# A helical minibinder against a MoaD/ThiS family protein

The binder covers one face of its target's β-sheet, together with the neighbouring loops, short helical segments and the stretch leading to the C-terminus. The target is a MoaD/ThiS family protein from Nitrososphaerota, and the sequence shown may be a single domain of it.

Target sequence: MRVELIGHLKSVVDKDALEVRVEGRVALIEVLRMLPEGLRDVLLKDGKLRPGFLLLLNGSDVRALSKGMETPVSDEDTLTVIPIIHGG

Starting binder, 84 residues: MKNLSKKEVEEMGNEMVSLYRDFKKNGGKPSDPEKLQAFANRAKQLSPRALAKVLGVFMDKAEEQFDPSEKGLYDFLVLVLSAQ

The predicted pose of the binder on its target:
């Protein structure tokens, strides 16, 4: 599974994208928990997505998906992580 | 799914900046909703990698030209990317 990083997230791992190997299908949140520690600390708190990020799964907003972060994903999918600088 | 050349990525990123500038100037709404929708439709046809490159260009230019903590950016991105 390809994870595309936007904006300042690229500086966290010195890359614009990562590959996360997914066998079969796993919940999207599990893929985030597989990321390098630097990215996990930025994206997650207590295993949950922090506010201030927009996630696109294959170009579609994850919040619009019926299962949200529990959406099953496979190695063929692409996640795009967009940091939103949001007051609030 | 559509890929883009480097030039097309830059052009589309610049177009996105122009749409965002209009959005902000117009009180958090597009002055031309059809123009924004046409851009959103084009963005939906991109491969995830092409879309990420366009967003990268947009975000880099937006940080340079606008307040990065501004709430309008989130609302704009939702309008462009989540119109499904």
């Amino acid at each position: 599974m390809r994870v595309e990083l936007i904006g300042h997230l690229k500086s966290v791992v010195d890359k614009d994208a990562l590959e996360v190997r997914v066998e079969g299908r796993v919940a999207l949140i599990e893929v985030l928990r597989m990321l390098p520690e630097g990215l996990r600390d930025v994206l997650l708190k207590d295993g949950k997505l922090r506010p201030g990020f927009l996630l696109l799964l294959n170009g579609s907003d994850v919040r619009a998906l019926s299962k949200g972060m529990e959406t099953p994903v496979s190695d063929e999918d692409t996640l795009t992580v967009i940091p939103i600088i949001h007051g609030g | 799914m559509k890929n883009l050349s480097k030039k097309e990525v830059e052009e589309m990123g610049n177009e996105m900046v122009s749409l965002y500038r209009d959005f902000k100037k117009n009180g958090g709404k597009p002055s031309d909703p059809e123009k924004l929708q046409a851009f959103a439709n084009r963005a939906k046809q991109l491969s995830p990698r092409a879309l990420a490159k366009v967003l990268g260009v947009f975000m880099d230019k937006a940080e340079e030209q606008f307040d990065p903590s501004e709430k309008g950016l989130y609302d704009f991105l939702v309008l462009v990317l989540s119109a499904q």

The binder meets this surface with its third and fourth helices. Each step applies one or more mutations to the incumbent, the best design so far. All structures are predicted, and each effect comes from comparing computed interfaces, with nothing measured.

## 1. Binder positions 77 and 81

With asparagine in place of Leu77 and lysine in place of Leu81, the design scores far below the starting incumbent. These helix 4 leucines rest against the target's Leu54 and Leu56, respectively, whereas the variant cannot be placed on the target with confidence. Polar side chains probably suit this hydrophobic patch poorly, though the two mutations cannot be judged separately.

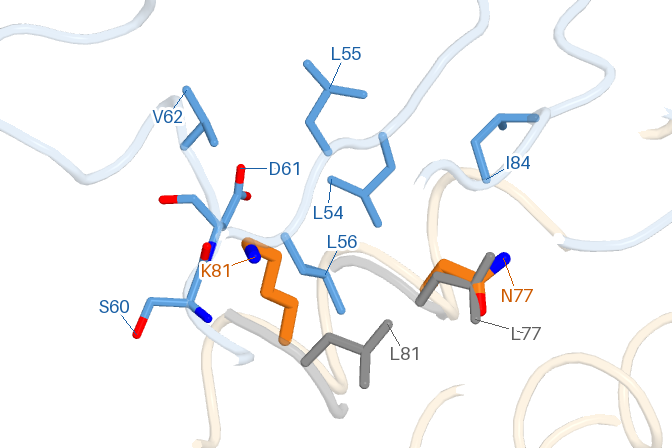
Asn77 and Lys81, laid onto the earlier pose near target Leu54 and Leu56, with old side chains gray, new ones orange and target residues blue. Only one of the repeated predictions is pictured each time, with dashes for its possible hydrogen bonds; some don't hold up in repeat predictions, and the text doesn't count them.

## 2. Binder positions 70 and 74

Aspartate in place of Glu70, together with glutamate in place of Tyr74, is predicted to improve binding, and this variant becomes the incumbent. Loop position 70 has no lasting target contact in either form. Tyr74 on helix 4 hydrogen-bonds to the target's Arg63 and lies against both it and Ile84; Glu74 retains only the Ile84 contact. Binder Pro68 also leaves target Ile85. These losses do not explain the gain, although an acid near Arg63 may be electrostatically favorable.

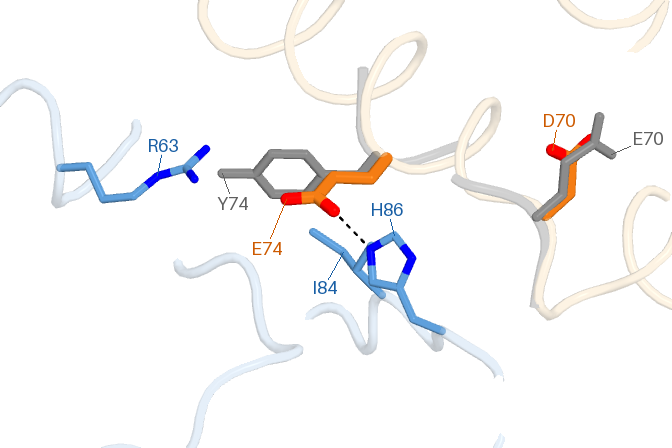
Asp70 and Glu74 with target Arg63, Ile84 and His86.

## 3. Binder positions 55 and 74

Asparagine in place of Leu55 and aspartate in place of Glu74 make the design far less likely to bind, by the model. No reliable binding position emerges. In the incumbent, Leu55 on helix 3 nestles against the target's Ile6 and Ile82, while Glu74 leans on Ile84. A polar amide may be unwelcome between the isoleucines, the shorter acid may lack reach, or both.

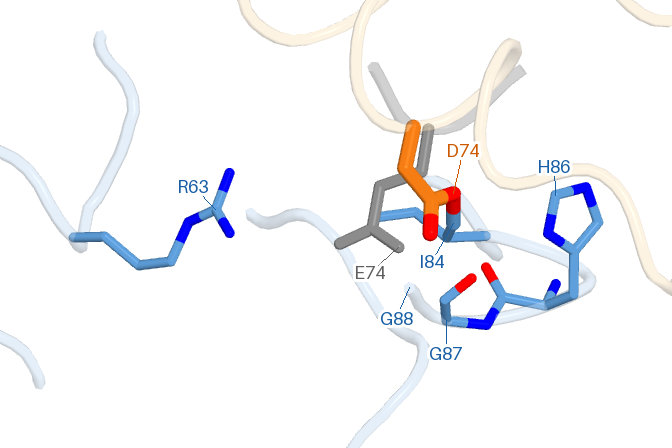
Asp74 with target Arg63, Ile84 and His86.

## 4. Binder position 48

Glutamine in place of Pro48 underperforms in silico by a wide margin. The proline, on helix 3, sits against the target's Asn58 and Thr78, but the model finds no convincing arrangement for the variant. Losing a compact, rigid ring may unsettle this edge of the interface in the present design.

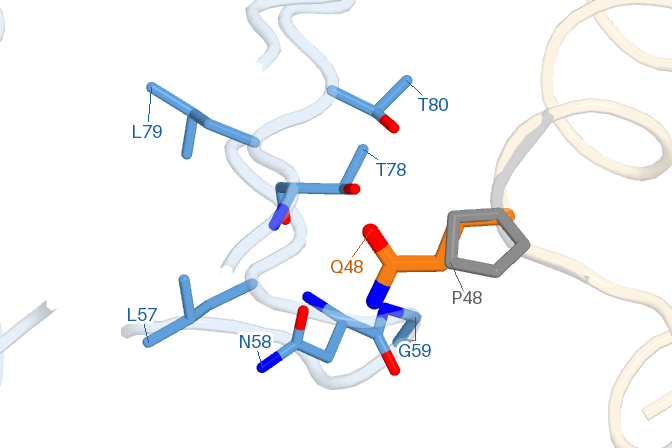
Gln48, laid onto the earlier pose near target Asn58, Gly59 and Thr78.

## 5. Binder position 48

Aspartate in place of Pro48 is predicted to destabilize the complex severely. The docking is again uncertain, so no new contacts can be read. The proline's partners, target Asn58 and Thr78, are uncharged and offer no salt bridge to offset the cost of partly burying an acid, which may contribute.

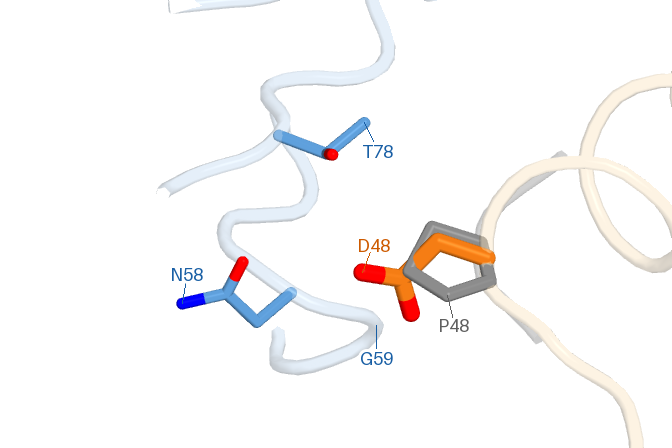
Asp48 with target Asn58, Gly59 and Thr78.

## 6. Binder positions 60 and 77

Glutamate in place of Asp60 and isoleucine in place of Leu77 score about level with the incumbent, which is retained. Asp60 on helix 3 only grazes the target's Lys10, and Glu60 has no stable partner. Leu77 here brushes target Leu54, Ile82 and Ile84, while Ile77 settles against Leu54. Binder Ser82 loses its hydrogen bond to target Asp61. Both mutations conserve side-chain chemistry, which may be why they are tolerated.

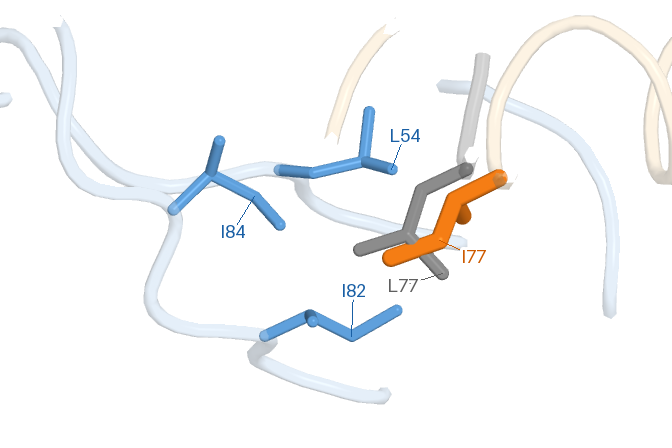
Ile77 with target Leu54, Ile82 and Ile84.

## 7. Binder position 56

With asparagine in place of Gly56, the design scores far above the incumbent and replaces it. The glycine, on helix 3, makes only glancing contact with the target's Ile6. Asn56 fills the space against target Ile6 and Lys10, hydrogen-bonding to Lys10 and to the backbone of Leu5 and Gly7. Elsewhere, binder Arg49 picks up salt bridges to target Glu4 and Asp16, and Pro48 slips off target Asn58. An amide can both donate and accept hydrogen bonds, which probably lets it anchor the helix to the exposed backbone.

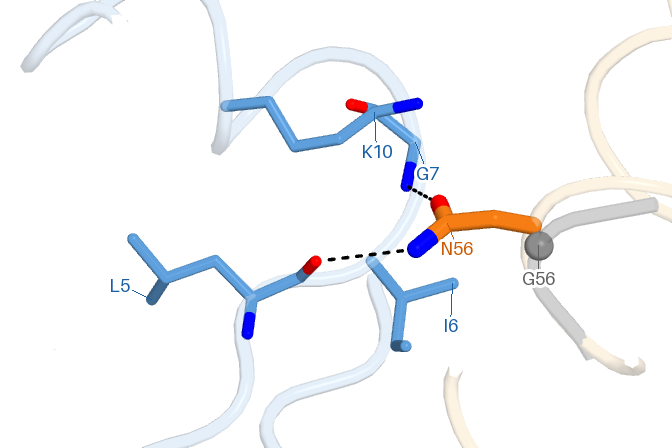
Asn56 with target Leu5, Ile6, Gly7 and Lys10.

## 8. Binder position 55

Histidine in place of Leu55 is predicted to impair binding severely. The leucine's fit against target Ile6 and Ile82 gives way to a complex the model cannot confidently assemble. This mutation stands alone and, alongside step 3, suggests that the site wants an aliphatic side chain rather than a polar one.

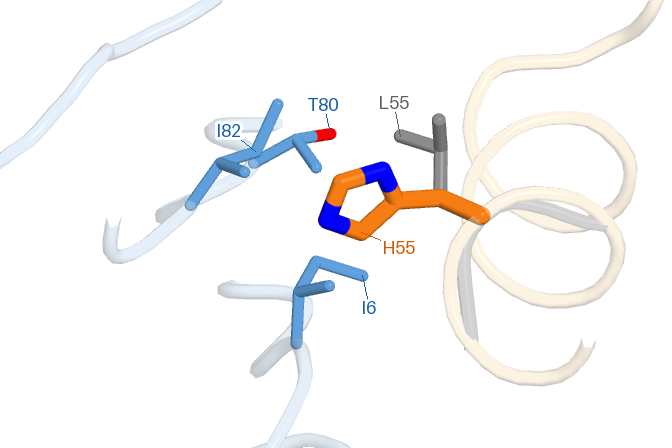
His55, laid onto the earlier pose near target Ile6, Thr80 and Ile82.

## 9. Binder positions 49 and 81

Tyrosine in place of Arg49, combined with phenylalanine in place of Leu81, underperforms the incumbent in silico. Arg49 on helix 3 pairs with the target's Glu4 and Asp16, despite the like charge of Arg2 nearby; Tyr49 merely skims Glu4. Phe81 lies against target Leu56, which Leu81 touches only lightly in the incumbent. Binder Asn56 loses its bond to the target's Leu5 backbone, and Asp60 loses the salt bridge it now has with target Lys10. The polar losses may outweigh the added packing, but neither mutation is isolated.

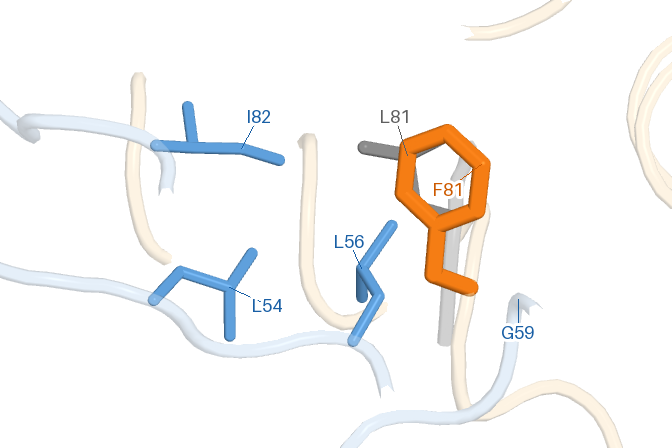
Phe81 with target Leu54, Leu56, Gly59 and Ile82.

## 10. Binder position 63

Lysine in place of Glu63 leaves predicted binding essentially unchanged, and the incumbent stays. Neither side chain at this helix 3 position engages the target consistently. The salt bridge from binder Asp60 to target Lys10 disappears, suggesting that the design can manage without it.

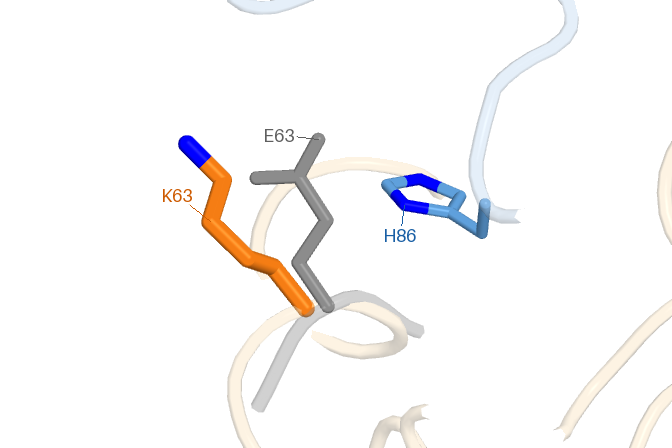
Lys63 with target His86.

## 11. Binder position 56

With histidine in place of Asn56, the design is less likely to bind, by the model. His56 rests against the target's Ile6 and Asp16 but makes none of asparagine's hydrogen bonds to Leu5, Gly7 or Lys10. Binder Arg49 also loses its salt bridges to target Glu4 and Asp16. The ring seems to occupy the space without matching the amide's bonding geometry.

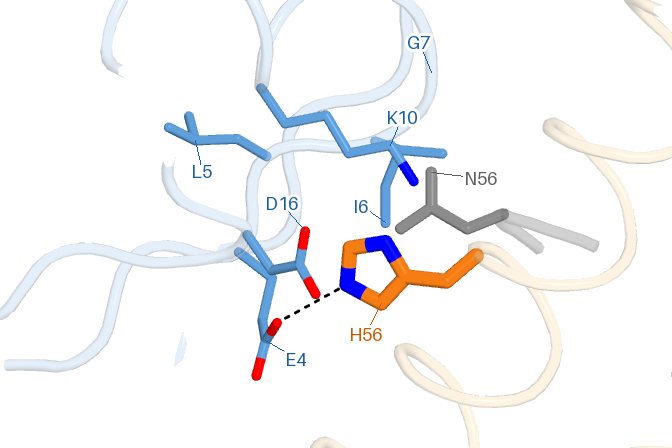
His56 with target Leu5, Ile6, Gly7, Lys10 and Asp16.

## 12. Binder positions 60 and 74

Methionine in place of Asp60 and histidine in place of Glu74 score far below the incumbent. In that design, Asp60 pairs with the target's Lys10, and Glu74 now forms a salt bridge with target Arg63. Met60 finds no regular partner, and His74 keeps only the contact with target Ile84. Binder Arg49 loses its bridge to target Asp16, and Asn56 its hydrogen bond to Lys10. Removing both acids from a pair of basic partners plausibly explains the drop, though their shares are unknown.

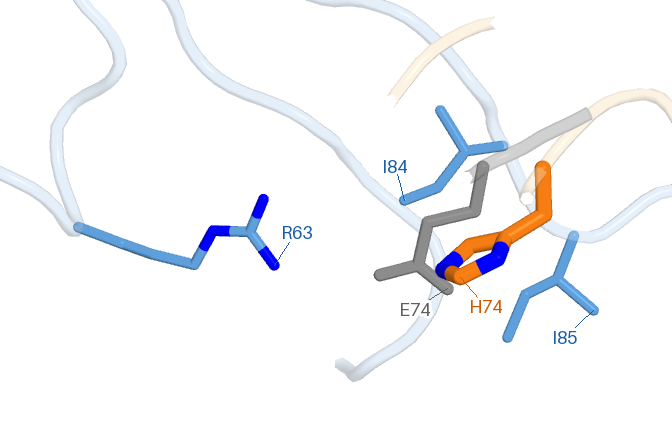
His74 with target Arg63, Ile84 and Ile85.

## 13. Binder position 56

Valine in place of Asn56 is predicted to destabilize the complex greatly. The model no longer settles on a binding mode. Valine's side chain cannot hydrogen-bond to the target's Leu5, Gly7 or Lys10, so it would probably cover polar groups without satisfying them. Its β-branched shape is also a poor match for a helix.

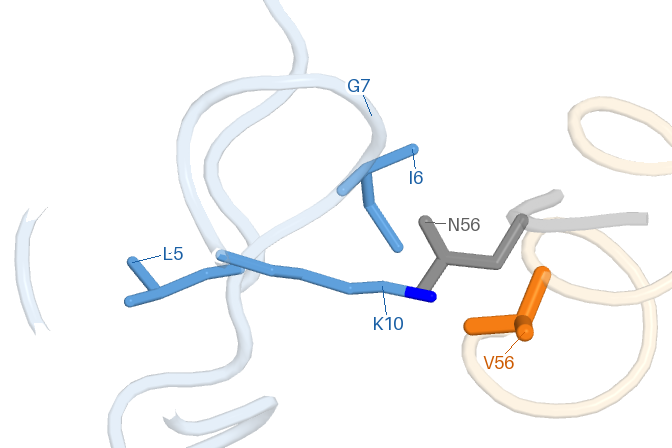
Val56 with target Leu5, Ile6, Gly7 and Lys10.

## 14. Binder position 73

Methionine in place of Leu73 performs much like the incumbent in silico and is not carried forward. Neither residue at this helix 4 position holds a persistent target contact, consistent with the neutral result. Binder Leu81 moves closer against target Leu54, with no evident benefit.

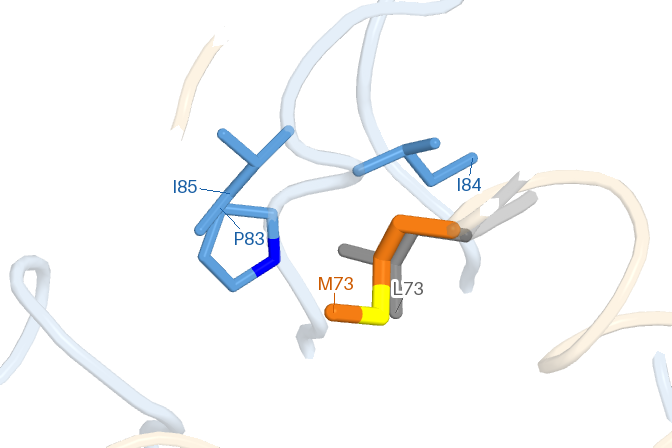
Met73 with target Pro83, Ile84 and Ile85.

## 15. Binder positions 48 and 68

Glutamine in place of Pro48, with leucine in place of Pro68, outperforms the incumbent in silico and takes over. Pro48 contacts the target's Thr78; Gln48 keeps that contact, adds Asn58 and hydrogen-bonds to the backbone of Gly59. Loop residue Pro68 has no dependable contact, while Leu68 lightly meets target Ile84 and His86. Binder Leu77 gains packing against target Leu54, and Ser82 lets go of target Asp61.

The same glutamine fares very badly in step 4, so its effect appears to depend on context. Asn56 may now hold helix 3 well enough for it to reach its partners, or Leu68 may supply the gain.

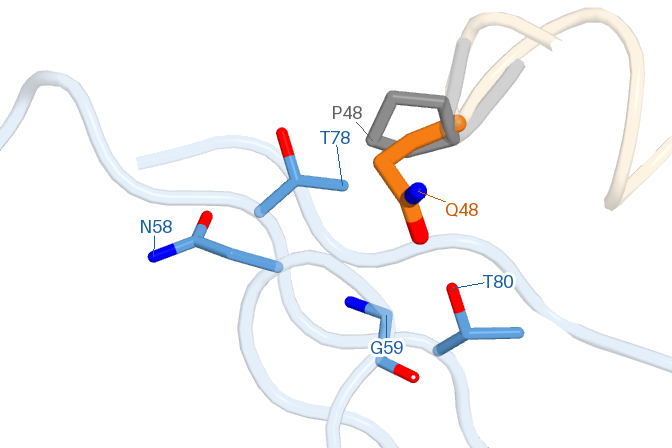
Gln48 with target Asn58, Gly59, Thr78 and Thr80.

## 16. Binder position 52

Histidine in place of Ala52 is predicted to impair binding heavily. The alanine, on helix 3, fits against the target's Glu4. His52 reaches further, touching target Glu4, Ile6 and Asp16 and hydrogen-bonding to the backbone of Leu5 and Asp16. However, binder Gln48 loses its bond to target Gly59, Leu55 leaves target Ile82, and Asn56 loses its bond to target Leu5. The bulky ring probably displaces the helix, gaining local contacts at its neighbours' expense.

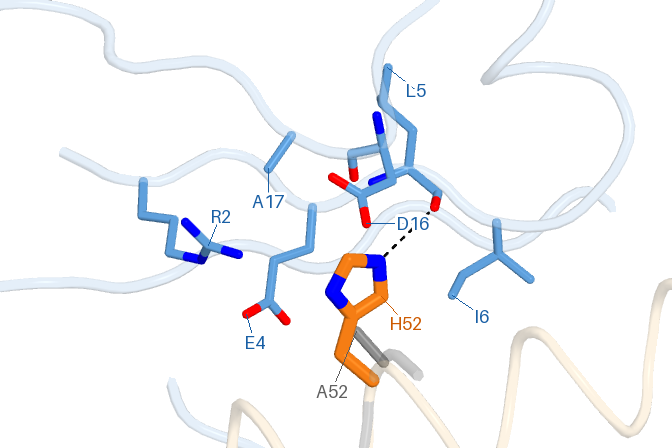
His52 with target Glu4, Leu5, Ile6 and Asp16.

## What the predictions favor

The best design is the incumbent from step 15, carrying Gln48, Asn56, Leu68, Asp70 and Glu74. It scores far above the start, and its predicted interface is confident.

Final binder: MKNLSKKEVEEMGNEMVSLYRDFKKNGGKPSDPEKLQAFANRAKQLSQRALAKVLNVFMDKAEEQFDLSDKGLEDFLVLVLSAQ

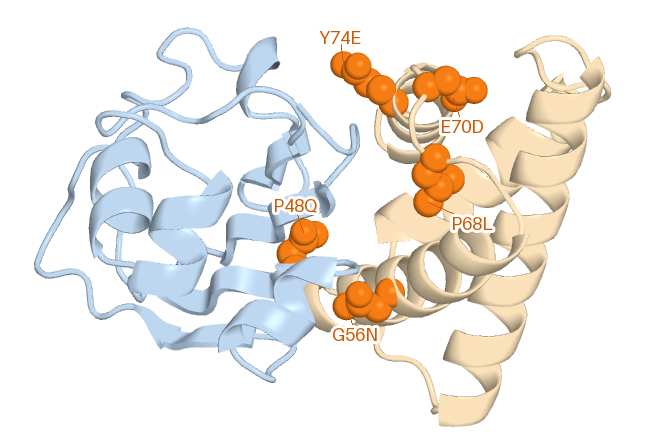
The whole final complex, with the target pale blue, the binder pale orange and side chains that differ from the start as orange spheres.

On binder helix 3, the predictions favor asparagine at 56, bonded to the target's Lys10 and the backbone of Leu5 and Gly7; glycine, histidine and valine all do less well. They also favor a small residue at 52 against target Glu4, and leucine at 55 against target Ile6 and Ile82. Binder Met59 covers Ile6 too, but is untested.

On helix 4, the favored design has an aliphatic residue at 77 against target Leu54, and glutamate at 74 reaching target Arg63 and Ile84, with Leu73 also against Ile84. These preferences are less certain, because 74 and 77 change only in combination with other positions.

At the edges, binder Gln48 is favored only in a design that also carries Asn56 and Leu68. Asp60 pairs with target Lys10, though that bridge looks dispensable on its own. Arg49 ends up near target Arg2 without its earlier salt bridges, so its value is unsettled.

The predictions argue against bulk at binder position 52, polar residues at 55 or at 77 and 81 together, aspartate at 48, removing the acids at 60 and 74 together, and replacing the amide at 56.